Designing a nanobody against a Streptomyces MarR family regulator

The target is a winged helix-turn-helix transcriptional regulator of the MarR family, from Streptomyces, and the sequence may represent just one domain. The site is a patch of helical surface and neighboring loops, and the binder is a 114-residue nanobody. All structures and binding outcomes here come from computation, with no experimental measurement behind them.

Target sequence: MEPGGLAAEWRPRFLRISQAMRRDTQGLAVTITQGAVLSLLRGGPRSVGELARAEGIRPPSMTQIINRMVELGWVARSGPAVRGSHVEITELGNKVWADVTRERVALLAERMDALSDGDRRTLRAALPVLDKLFGPPIS

Starting nanobody: QVQLQESGGGLVQAGGSLRLSCAASGSDLKDAYMGWYRQAPGKQREFVAISKDKSRFYAGSVKGRFTISRDNAKNTVYLQMNSLEPEDTAVYYCNVYVKAKQYWGQGTQVTVSA

Numbering runs sequentially along each chain, rather than by an antibody scheme. On the target, one helical stretch presents E91, L92, K95, V96, D99 and E103, and another presents R68, E71 and L72. Loops supply G27, L28, A29, G73 and W74. The nanobody meets the first stretch mainly with CDR1 and CDR2, the second with framework residues Y37 and F47, and the loop around A29 with CDR3. Each round edits the parent, the best design so far, and is compared with it.

We begin with Q102M in CDR3, where the glutamine only grazes target R68 and L72. The edit is predicted to strengthen binding, and this variant becomes the parent. Methionine packs against target A29, L72 and W74, while binder Y33 gains a hydrogen bond to the backbone of target K95. A flexible, nonpolar side chain probably suits this greasy patch better than an amide does.

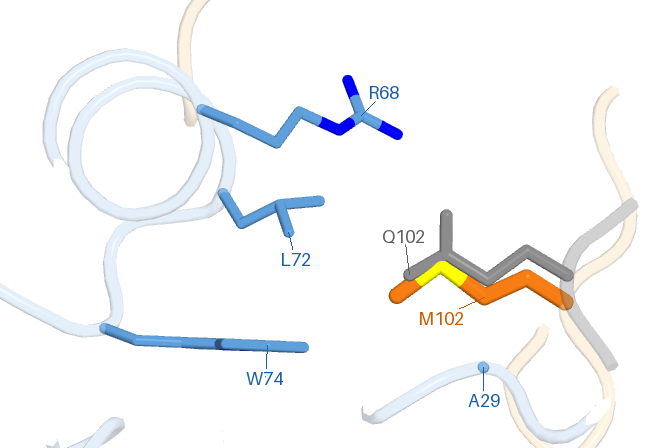
Q102M with target A29, R68, L72 and W74, showing the old side chain in gray, the new one in orange and target residues in blue. Each close-up shows one of several predicted models, with close polar atoms joined by dashes; the text goes by what most predictions agree on, which may be fewer bonds.

Round two combines I50E and F57W in CDR2. The isoleucine rests on target L92, and the phenylalanine lies across target E91, L92 and K95. The predicted loss is large. No reliable pose emerges, so there are no new contacts to read. A charge against leucine or an oversized ring could be responsible, but this pair cannot tell us which.

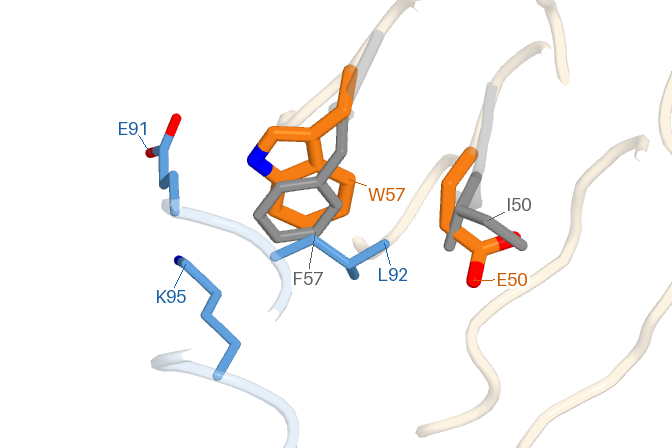
I50E and F57W near target E91, L92 and K95.

Next come Y33F in CDR1 and M102W in CDR3. The tyrosine packs on target L92, K95, V96 and D99, hydrogen bonding to D99 and the K95 backbone, while the methionine covers target A29, L72 and W74. Together the edits are predicted to be harmful. Phenylalanine keeps the packing but loses both hydrogen bonds. Tryptophan keeps methionine's partners and adds a bond to the A29 backbone. The missing hydroxyl is a plausible cause, though the bulkier tryptophan may contribute.

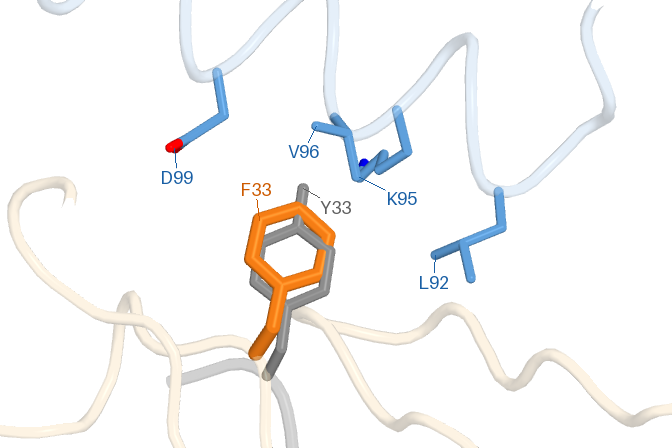
Y33F with target L92, K95, V96 and D99.

Round four pairs Y33R with D53A, replacing that same tyrosine and a CDR2 aspartate that forms a salt bridge with target K95. The predicted effect is strongly negative, and the complex cannot be modelled with confidence. Exchanging a ring for a positive charge beside K95, while removing a nearby negative one, may be unfavorable, but neither edit is isolated.

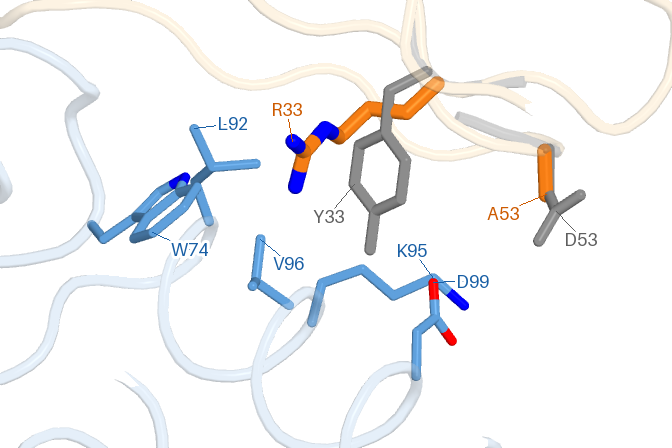
The Y33R and D53A variant laid onto the parent's pose, with target W74, L92, K95, V96 and D99.

K101R changes a CDR3 lysine that just brushes target G27 and A29. It is predicted to be harmless but no help, so the parent stays. Arginine makes the same glancing contacts, as one might expect of a similar residue at the rim of the interface.

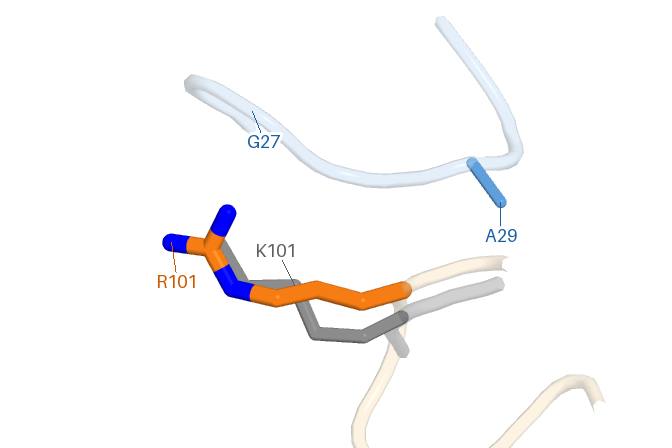
K101R beside target G27 and A29.

Round six tries I50E alone, replacing the isoleucine on target L92. This is predicted to weaken binding severely, again leaving no dependable pose. The likely cost is burying a carboxylate against a hydrocarbon side chain. This edit is enough to account for round two, which leaves the effect of F57W unknown.

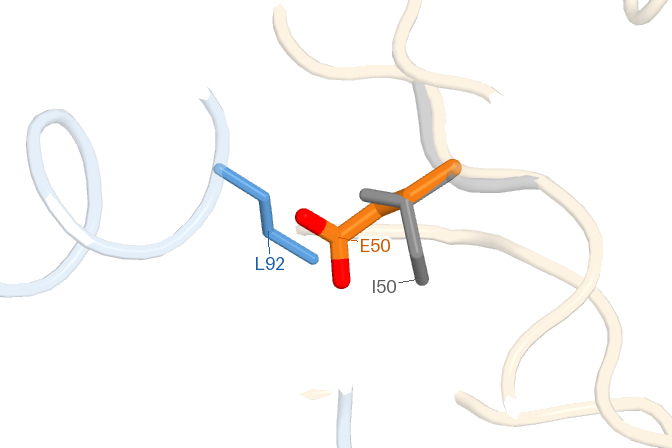
The I50E variant laid onto the parent's pose, with target L92.

K52G and F57Q follow, both in CDR2. The lysine forms a salt bridge with target D99 while sitting near the like charge of target K95, and the phenylalanine covers target E91, L92 and K95. The pair is predicted to diminish binding. Glycine makes no lasting contact, while glutamine touches target T90 and hydrogen bonds to the backbones of target G73 and L92. The pose shifts, and binder Y33 loses both hydrogen bonds. The new polar contacts apparently do not repay what is lost.

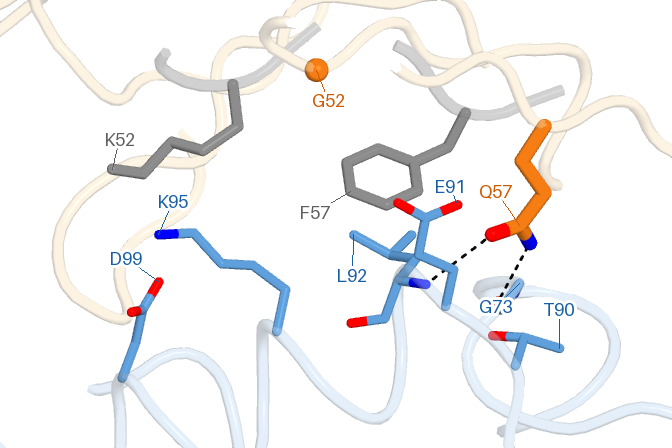
K52G and F57Q with target G73, T90, E91, L92, K95 and D99.

Round eight makes the single edit K52R, at the lysine that bridges to target D99. The result is a large predicted loss. Arginine keeps that bridge but approaches the positive charge of target R102. Binder D53 also loses its salt bridge, and binder Y33 comes off target V96. Charge alone seems insufficient here, and the larger guanidinium group may both meet repulsion and disturb its neighbors.

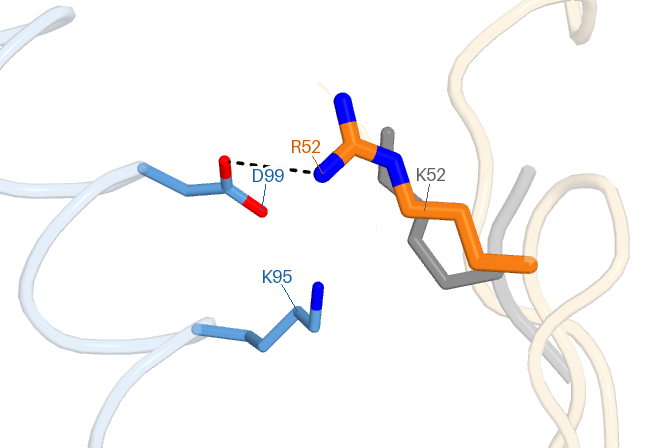
K52R with target K95 and D99.

D53I replaces the aspartate paired with target K95. It is predicted to be very harmful. Isoleucine finds no stable partner, and binder Y33 loses its packing on target L92 and V96 and its bond to the K95 backbone, although CDR3 picks up other contacts. A branched hydrophobic residue may sit poorly at this polar edge and unsettle the tyrosine.

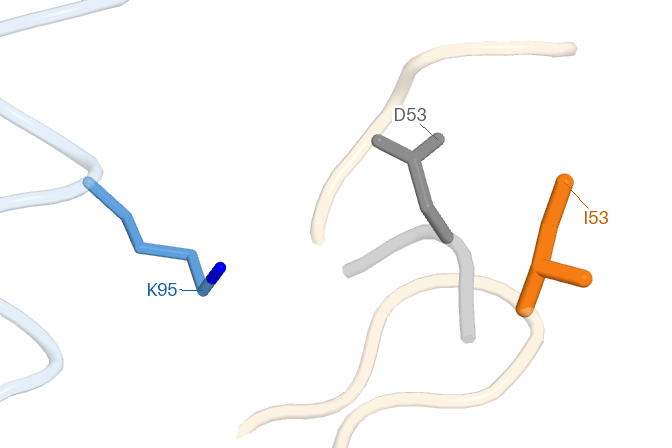
D53I near target K95.

Round ten tries D53Q at the same salt-bridging aspartate. The predicted effect is neutral, and the parent is kept. Glutamine makes no persistent contact either, so the bridge to target K95 appears dispensable. The trouble in the previous round probably came from introducing isoleucine more than from removing the charge.

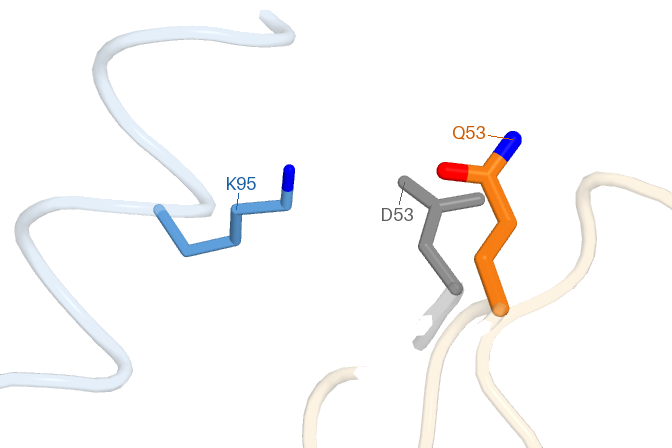
D53Q near target K95.

Y97I and A100L come together in CDR3. The tyrosine packs on target A29 and V30, while the alanine touches target L28 and makes a backbone-to-backbone hydrogen bond with A29. The pair is predicted to boost binding and is carried forward, with Q102M, as the new parent. Isoleucine only skims target A29 and W74. Leucine retains alanine's contacts and also reaches target E103. Better filling beside L28 or relief from a bulky ring could explain the gain, but neither edit can be credited alone.

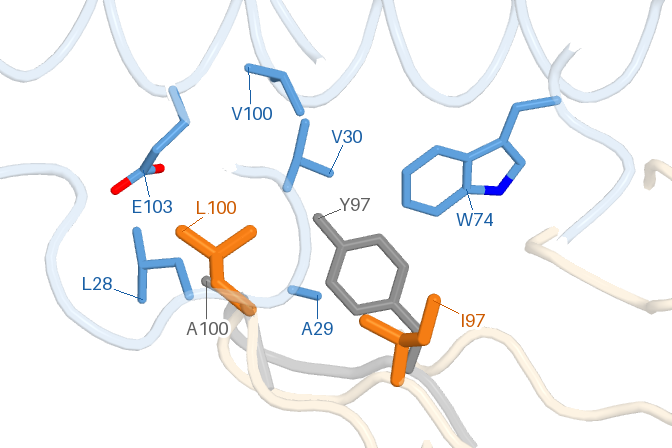
Y97I and A100L with target L28, A29, V30, W74, V100 and E103.

Round twelve combines V98L and K101R in CDR3. The valine has no regular contact with the target, and the lysine lightly touches target G27 and A29. Predicted binding is essentially unchanged, so neither edit is kept. Leucine also stays clear of the target. Arginine now hydrogen bonds to the G27 backbone and packs on target L28, but such peripheral contacts may be worth little in competition with water.

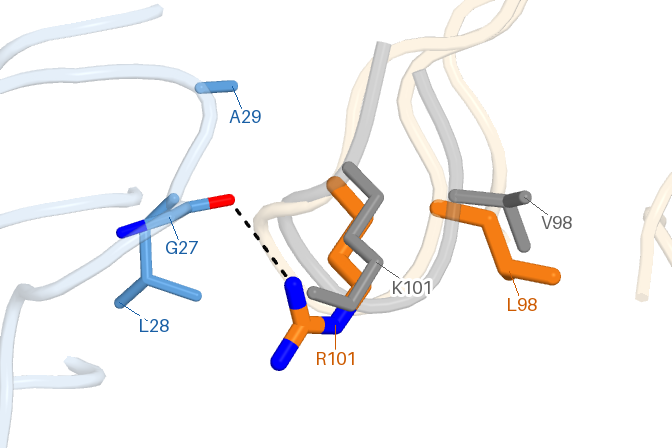
V98L and K101R near target G27, L28 and A29.

Then come D53R and L100F. The aspartate pairs with target K95, and the leucine packs on target L28 and E103, with a backbone bond to target A29. The combination is predicted to be harmless, without improving on the parent. Arginine has no steady partner, and phenylalanine keeps only L28. Binder Y33 also loses some packing, so the contacts do not readily explain the tolerance. Still, it fits the idea that position 53 accepts hydrophilic residues of different charge.

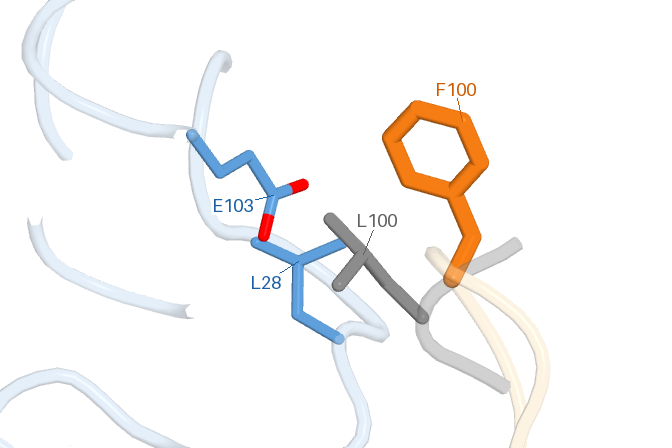
L100F with target L28 and E103.

Round fourteen makes S55D, at a CDR2 serine with no consistent target contact. There is no appreciable predicted gain or loss, and the parent stands. Aspartate does form a salt bridge with target K95, but an exposed ion pair may barely repay the cost of shedding water.

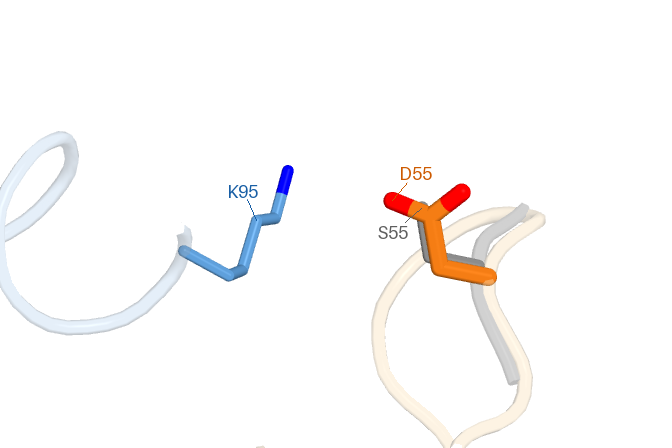
S55D beside target K95.

Y33S and F57L replace two aromatic residues. The tyrosine packs on target L92, K95, V96 and D99 and hydrogen bonds to D99, while the phenylalanine covers target E91, L92 and K95. The edits are predicted to diminish binding sharply. Leucine keeps all of phenylalanine's partners, but serine no longer engages the target. Binder F47 also loses its backbone bond to target E71, and binder D53 its salt bridge. Losing the tyrosine ring is the likelier cause, though that remains an inference.

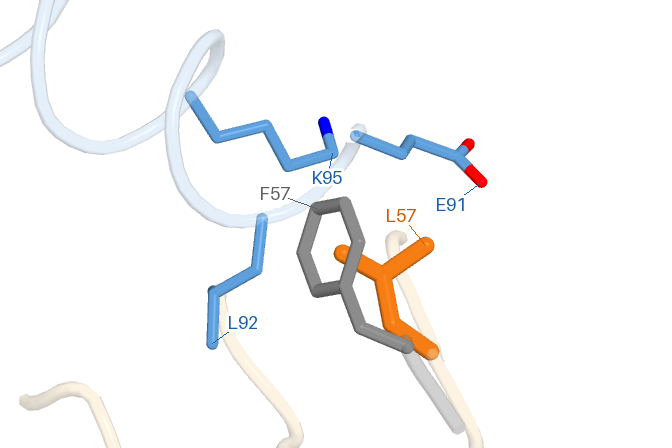
F57L with target E91, L92 and K95.

Round sixteen pairs Y33T with K52R, changing the same tyrosine and the lysine that, in this parent, packs on target K95. The predicted effect is heavily negative. Threonine makes no sustained contact, and arginine again bridges to target D99 while lying near target R102. K52R was already costly alone in the predictions, so threonine's share is uncertain.

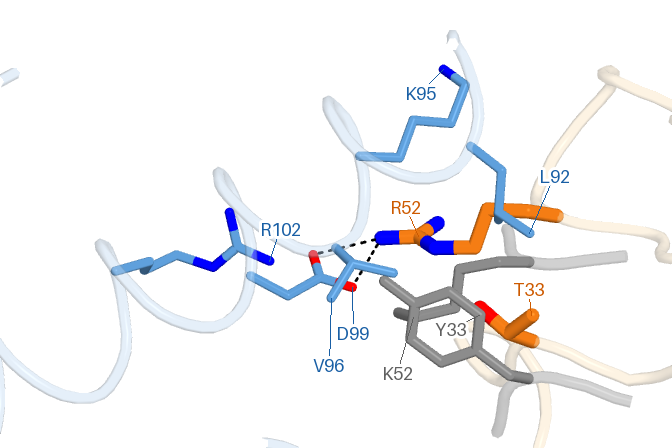
Y33T and K52R with target L92, K95, V96, D99 and R102.

The best design overall is the one from round eleven, carrying Y97I, A100L and Q102M. It is predicted to bind much more strongly than the start, with a moderately confident modelled interface.

Final nanobody: QVQLQESGGGLVQAGGSLRLSCAASGSDLKDAYMGWYRQAPGKQREFVAISKDKSRFYAGSVKGRFTISRDNAKNTVYLQMNSLEPEDTAVYYCNVIVKLKMYWGQGTQVTVSA

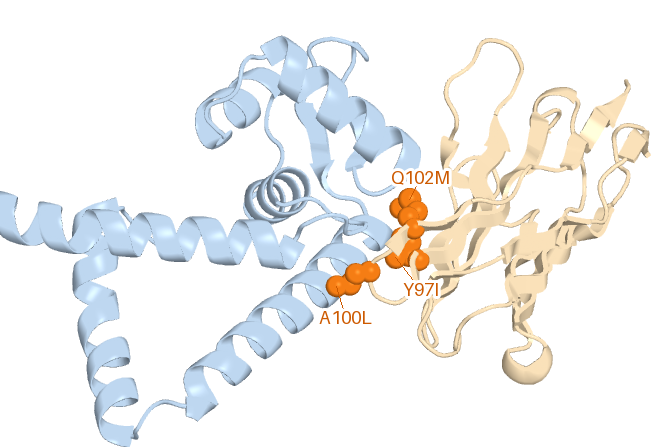
The final complex, with the target in pale blue, the binder in pale orange and side chains that differ from the start as orange spheres.

The predictions favor a binder that covers target L92 and its neighbors with hydrophobic and aromatic side chains. Binder position 50 suits a nonpolar residue such as isoleucine, with F57 alongside. Position 33 appears to want tyrosine, whose ring lies along the helix while its hydroxyl reaches target D99, although every replacement came with a second edit. Framework Y37 and F47, never varied, hold the target's E71 to G73 stretch through packing and hydrogen bonds to its backbone. In CDR3, the predictions favor methionine at 102 against target A29 and L72, and isoleucine at 97 together with leucine at 100, the latter against target L28.

They argue against glutamate at binder position 50, arginine in place of lysine at 52, isoleucine at 53 and small residues at 33. Position 53 otherwise tolerates the long hydrophilic side chains tried, and added polar contacts at 55 and 101 bring no predicted benefit.